The target is a DUF3791 domain-containing protein from Eggerthellaceae. Its binding site is a mostly helical surface, together with the loop at the N-terminus, that mixes hydrophobic and charged side chains.

Target sequence: MSKEMRFLVFAIEYYRQAKGLTGPEVAALFREKGLSQYVLDNYFLYHIESPDLMVADIDRYVETGERPAL

The starting design is an 85-residue minibinder: MSLMEMVYNRMADYDPEFKRAKVSNAKEAMYWAKKIGDSYLELYGLKFSKKNKAYFFIDIMEFLLRRFGNKVDPEDVKEFEKELL

Predicted starting complex, target first:
């Protein structure tokens, strides 16, 4: 499994746990909002930062559609 | 817990068929790895290259073999890789 895929699997589970979602709920959200691709596009940032910062960024993206500022 | 255990647990929660799946040899592991892997990618809306998909399925196959008490034979891995190309 690629390092990007390994990180994505971790990110999905970390986000699910952080938000208290069920498996079907997080799957629906990730599919609906394109979050899998969002995480992969930002892999180089998120794989070295705190996962809590990633969760906050995902939440902001879900709520507003805005990508993180530089 | 390993990343493949996380993948398996999510799919077993989603579909009881995966929870009941039993793996006693490499052919059964290959079959279920493809089923679980395809379903995981579809469920999360993931688009992977043929190569990345193949290595994901191989990782699931190895996990399933070990989970059910089987050794991973490198020749079976090569065979699965050829199939998935």
């Amino acid at each position: 499994m690629s390092k990007e895929m390994r990180f994505l699997v971790f990110a999905i589970e970390y986000y699910r746990q952080a938000k208290g979602l069920t498996g079907p709920e997080v799957a629906a959200l990730f599919r609906e909002k394109g979050l899998s691709q969002y995480v992969l596009d930002n892999y180089f940032l998120y794989h070295i930062e705190s996962p809590d910062l990633m969760v906050a960024d995902i939440d902001r993206y879900v709520e507003t559609g805005e990508r993180p500022a530089l | 817990m390993s990343l493949m255990e996380m993948v398996y647990n999510r799919m077993a929660d989603y579909d009881p068929e995966f929870k009941r799946a039993k793996v006693s040899n490499a052919k059964e592991a290959m079959y279920w790895a493809k089923k679980i892997g395809d379903s995981y990618l579809e469920l999360y809306g993931l688009k992977f290259s043929k190569k990345n998909k193949a290595y994901f399925f191989i990782d699931i196959m190895e996990f399933l073999l070990r989970r059910f008490g089987n050794k991973v034979d490198p020749e079976d891995v090569k065979e699965f890789e050829k199939e998935l190309l």

All structures and effects described here are computational predictions, judged at the binding interface, and none is measured.

Step 1 makes D59F in the binder, and predicted affinity decreases. Asp59, on helix 4, rests against target Met1 and hydrogen-bonds to its backbone. The variant has no reliable pose, but phenylalanine cannot make that side-chain bond, which may account for the loss.

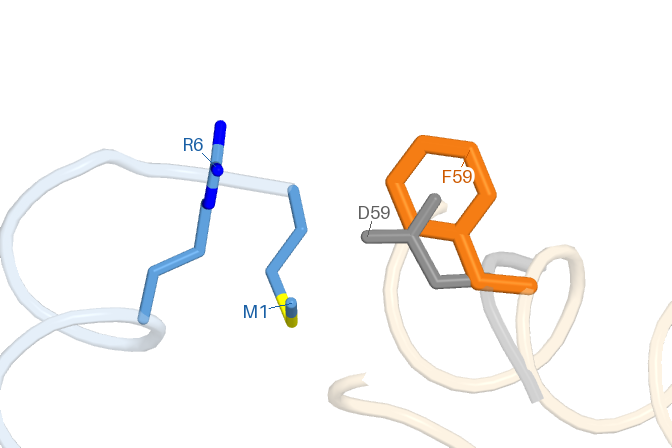
D59F near target Met1 and Arg6, with the old side chain in gray, the new one in orange and target residues in blue. Here and below, any dashes link polar atoms that lie close in one sampled model; some don't hold up in repeat predictions, and the text doesn't count them.

With M6K in step 2, predicted affinity decreases. Binder Met6, on helix 1, lies against target Glu13. Lysine could in principle pair with that glutamate, yet the complex is no longer modelled with confidence, suggesting that methionine's uncharged packing suits the spot better.

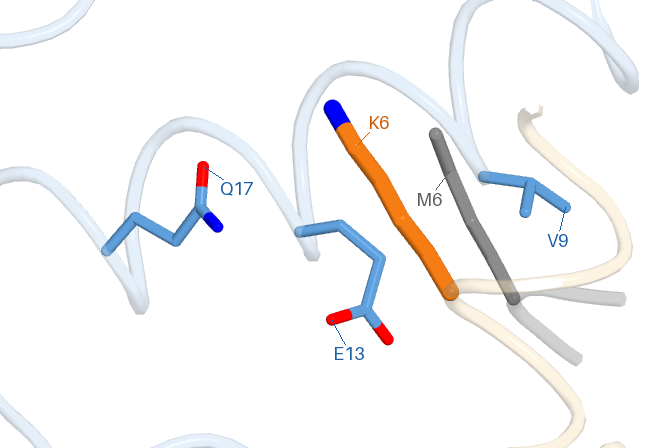
M6K beside target Val9, Glu13 and Gln17.

Step 3, Y40A, decreases predicted affinity. Tyr40, on binder helix 3, covers target Met5 and Val9. Alanine is probably too short to reach this hydrophobic patch, and the binder's placement becomes uncertain.

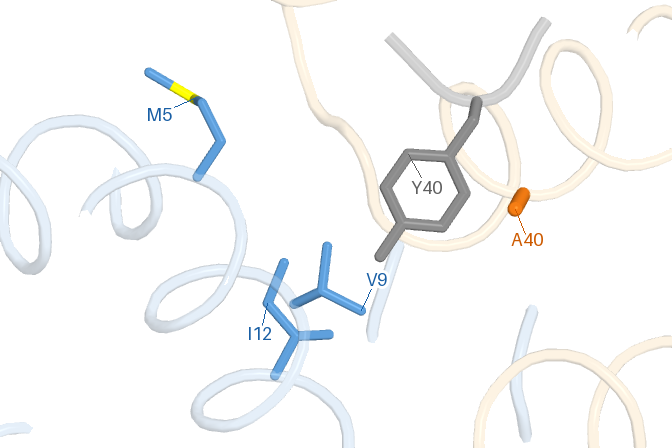
Y40A with target Met5, Val9 and Ile12.

Step 4 tries Y44L, and predicted affinity decreases. Binder Tyr44, also on helix 3, contacts target Ile12, Val26 and Ala27, while its backbone hydrogen-bonds to target Ser36. Leucine yields no dependable pose, so hydrophobic character alone may not replace the ring's reach and shape.

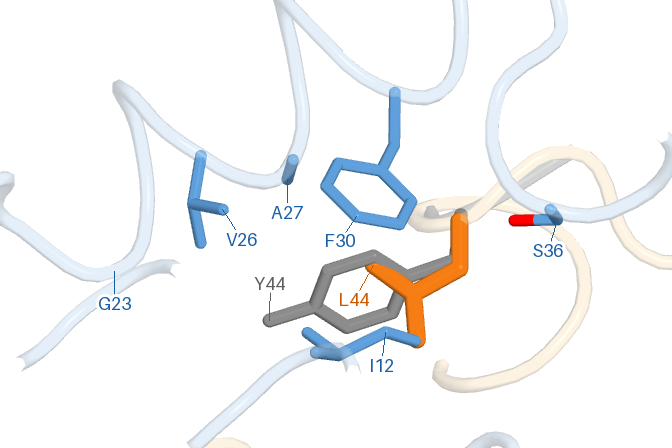
Y44L laid onto the earlier pose, among target Ile12, Val26, Ala27 and Ser36.

The mutation in step 5 is M4Y, which decreases predicted affinity. Met4, on binder helix 1, touches target Met1. A rigid ring may fit there less easily than a flexible chain, though the variant's model is too uncertain to show this.

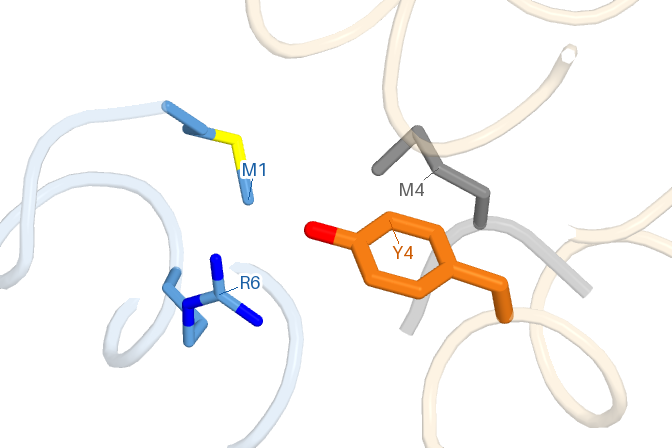
M4Y near target Met1 and Arg6.

In step 6, D59V decreases predicted affinity and leaves the binding arrangement unresolved. Like phenylalanine, valine cannot reproduce the aspartate's hydrogen bond to target Met1. Losses with both a large and a small hydrophobic residue point to a need for polarity here.

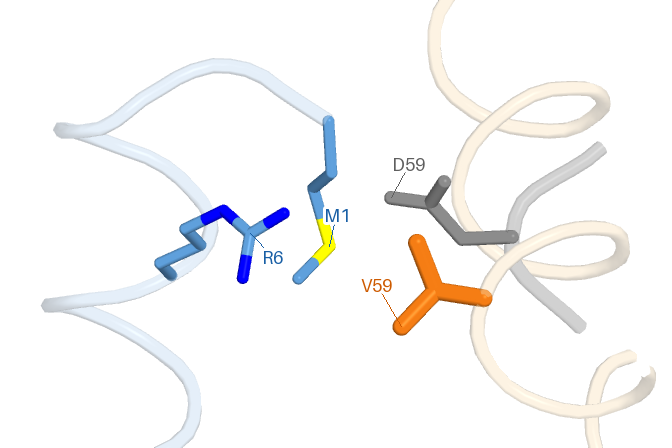
D59V near target Met1 and Arg6.

Step 7 introduces Y44I, and predicted affinity decreases. As with leucine, no trustworthy pose emerges. Branched aliphatic side chains seem to be poor substitutes for the ring against target Ile12, Val26 and Ala27. The starting design is still the running best.

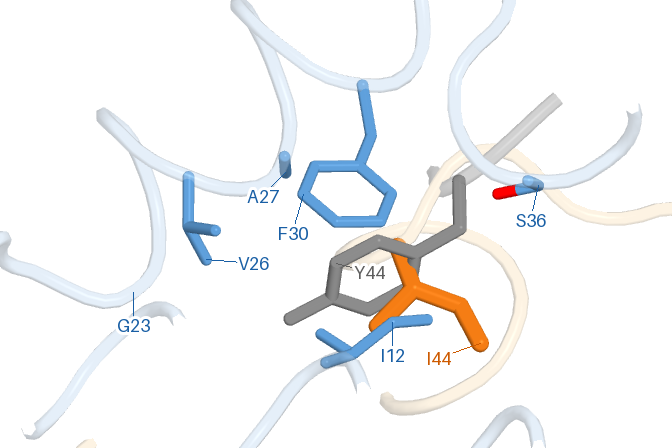
Y44I among target Ile12, Val26, Ala27 and Ser36.

Step 8 combines R10D+Y44S, and predicted affinity increases greatly. Arg10, on binder helix 1, forms a salt bridge with target Glu13 but sits against the like charge of target Arg16. Asp10 reverses this arrangement, touching both residues and pairing with Arg16 while lying close to the negative Glu13. Binder Ser44 only grazes target Ala27 and Arg31, giving up the tyrosine's packing.

Elsewhere, binder Met6 gains contact with target Phe10 and Tyr14, and binder Tyr40 gains a hydrogen bond to target Glu13. Binder Met4 and Val7 leave target Met1 and Val9 respectively, and the backbone of binder Glu42 loses its hydrogen bond to target Arg31. Relief of repulsion at Arg16 is a plausible cause of the gain, but this step cannot separate the two mutations. Both enter the running best.

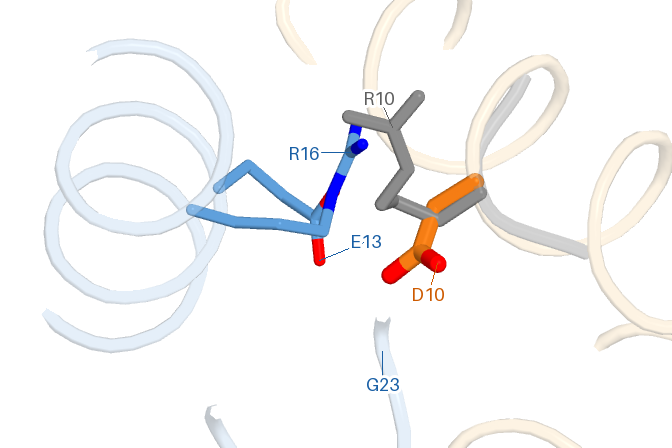
R10D with target Glu13, Arg16 and Gly23, the old binder laid onto the new pose.

With N52W in step 9, predicted affinity decreases sharply. Asn52, on binder helix 4, hydrogen-bonds to the backbone of target Ser2. The variant cannot be placed reliably, and tryptophan is probably too bulky to preserve this close polar contact.

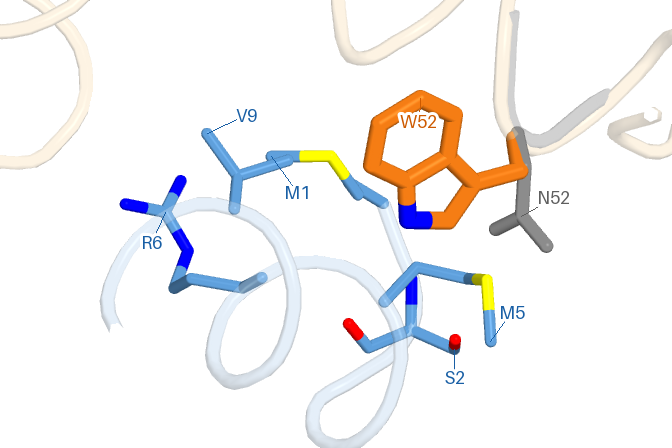
N52W laid onto the earlier pose, near target Met1, Ser2 and Met5.

Step 10, M6F+F48S, brings a large decrease in predicted affinity. In the running best, binder Met6 lies against target Phe10, Glu13 and Tyr14, and the binder's loop residue Phe48 covers target Met1 and Met5. The double mutant has no convincing pose. Crowding by the new ring, loss of hydrophobic cover in the loop, or both could be responsible.

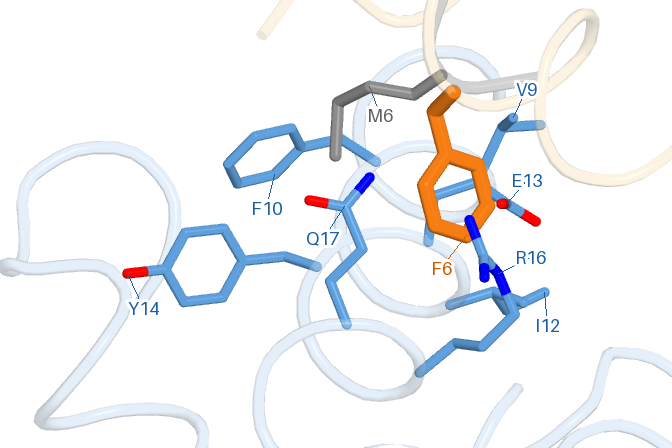
M6F laid onto the earlier pose, near target Phe10, Glu13, Tyr14 and Gln17.

Step 11 makes Y55L, and predicted affinity decreases. At this position on binder helix 4, both tyrosine and leucine touch target Met1. The ring may offer a broader surface, but the contacts do not explain the difference.

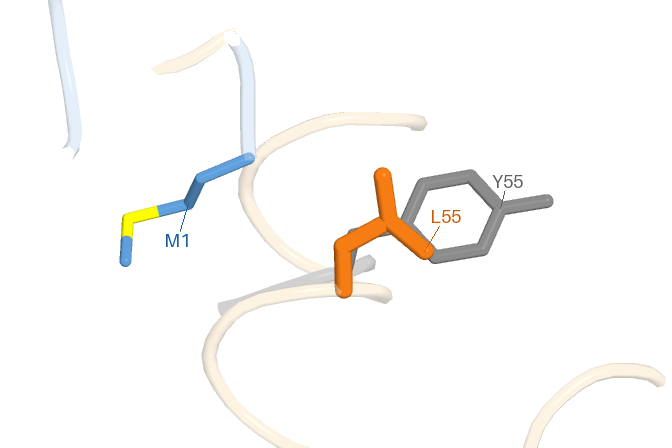
Y55L beside target Met1.

In step 12, F57I increases predicted affinity. Neither side chain at this position on binder helix 4 keeps a steady contact with the target, so the effect may be indirect, perhaps through the binder's own packing. Ile57 joins Asp10 and Ser44 in the running best.

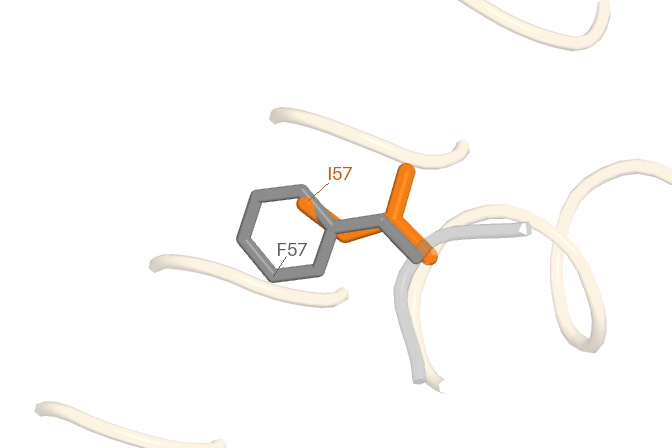
F57I, with no target residue close enough to be drawn.

Step 13 pairs L46I+N52I, and predicted affinity decreases steeply. Leu46, in a binder loop, nestles against target Leu8 and Ile12, while binder Asn52 touches target Met1 and bonds to the backbone of target Ser2. Isoleucine changes the shape of the first side chain and removes the polar group of the second. With the new pose in doubt, either could be the cause.

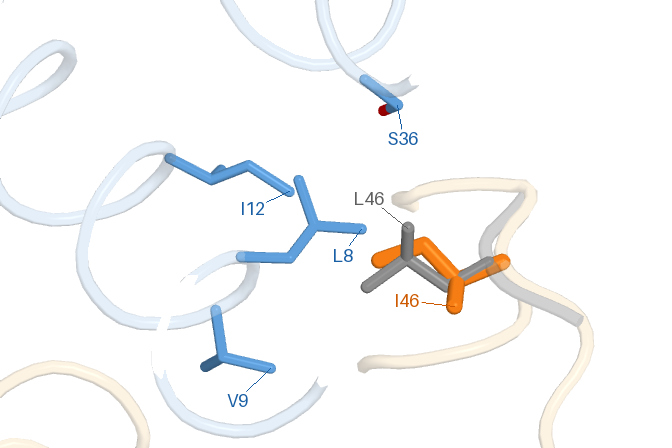
L46I laid onto the earlier pose, near target Leu8, Val9, Ile12 and Ser36.

Step 14 applies M6K to the current running best, and predicted affinity decreases greatly. Binder Met6 here contacts target Phe10 and Tyr14 as well as Glu13, and lysine again gives no reliable complex. A charged tip is probably costly beside those aromatic rings, in keeping with the preference seen in step 2.

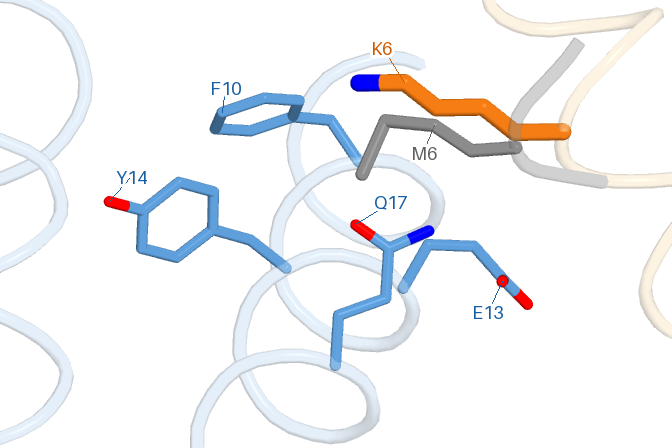
M6K beside target Phe10, Glu13, Tyr14 and Gln17.

With S44Y in step 15, predicted affinity increases. Where serine hardly reaches the target, the restored tyrosine settles against target Ile12, Gly23, Val26 and Ala27. Binder Met6 trades target Tyr14 for Gln17, and binder Asn52 gains contact with target Met5. Binder Leu43 picks up target Ala27 while losing a backbone hydrogen bond to target Arg31.

Covering this hydrophobic patch probably explains the gain, and Tyr44 is carried forward. The result also suggests that step 8 owes its increase to R10D, in spite of Y44S.

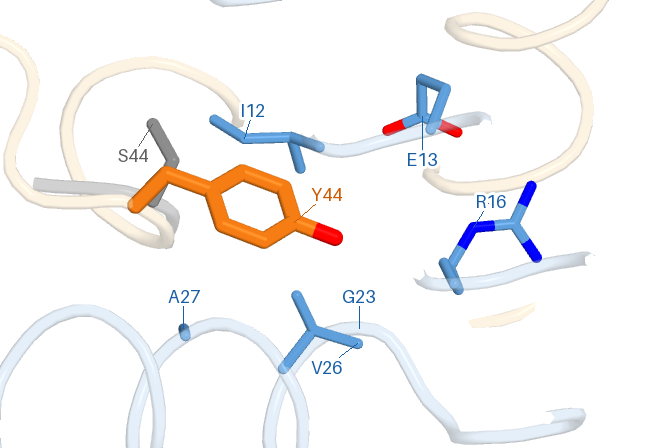
S44Y among target Ile12, Gly23, Val26 and Ala27.

Step 16 tries D10N, and predicted affinity is essentially unchanged. Binder Asn10 still touches target Glu13 and Arg16. It loses the salt bridge to Arg16 but replaces the repulsion from Glu13 with a hydrogen bond, and binder Tyr44 gains a hydrogen bond to the backbone of target Gly23. These changes may cancel, which suggests that removing arginine matters more than adding a negative charge. The running best keeps Asp10.

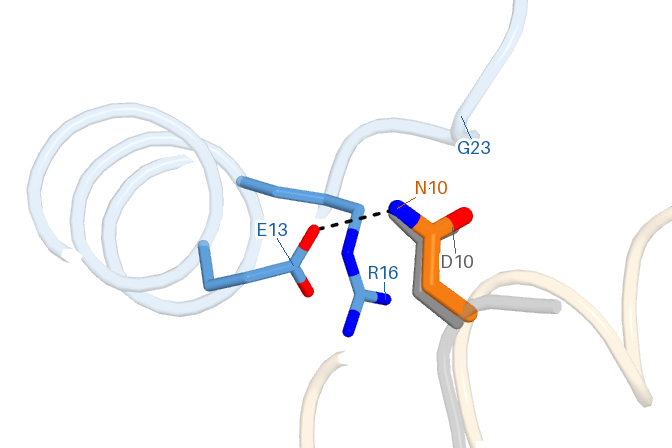
D10N with target Glu13, Arg16 and Gly23.

The best design overall is that of step 15, which differs from the start by R10D+F57I. Its interface is modelled with confidence, and its predicted affinity is far higher than the starting design's.

Final sequence: MSLMEMVYNDMADYDPEFKRAKVSNAKEAMYWAKKIGDSYLELYGLKFSKKNKAYFIIDIMEFLLRRFGNKVDPEDVKEFEKELL

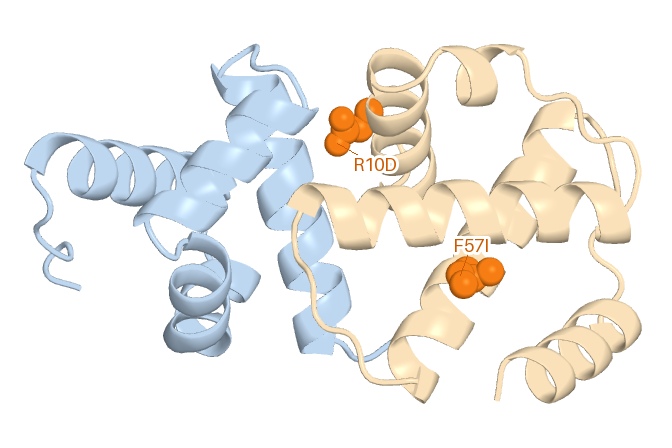
The final complex, with the target in pale blue, the binder in pale orange and the side chains that differ from the start as orange spheres.

Against this target, the predictions favor broad hydrophobic cover with a few well-placed polar groups. On the binder, tyrosine at position 44 suits the patch around target Ile12, Val26 and Ala27 better than leucine, isoleucine or serine. Binder Tyr40 covers target Val9 and bonds to Glu13, while a flexible, uncharged Met6 fits beside target Phe10. Binder Leu3, Tyr14, Leu43, Leu46, Phe48, Tyr55 and Phe56 complete the packing, though of these only Tyr55 is tested alone. Away from the interface, isoleucine is preferred to phenylalanine at position 57.

Among the binder's polar positions, the predictions favor aspartate or asparagine at 10, facing target Glu13 and Arg16, and asparagine at 52, against the backbone of target Ser2. They also favor aspartate at 59, which forms a salt bridge with target Arg6 in the final model. They weigh against arginine at 10, lysine at 6, tyrosine at 4, smaller replacements for the tyrosines at 40, 44 and 55, and hydrophobic residues at 52 or 59.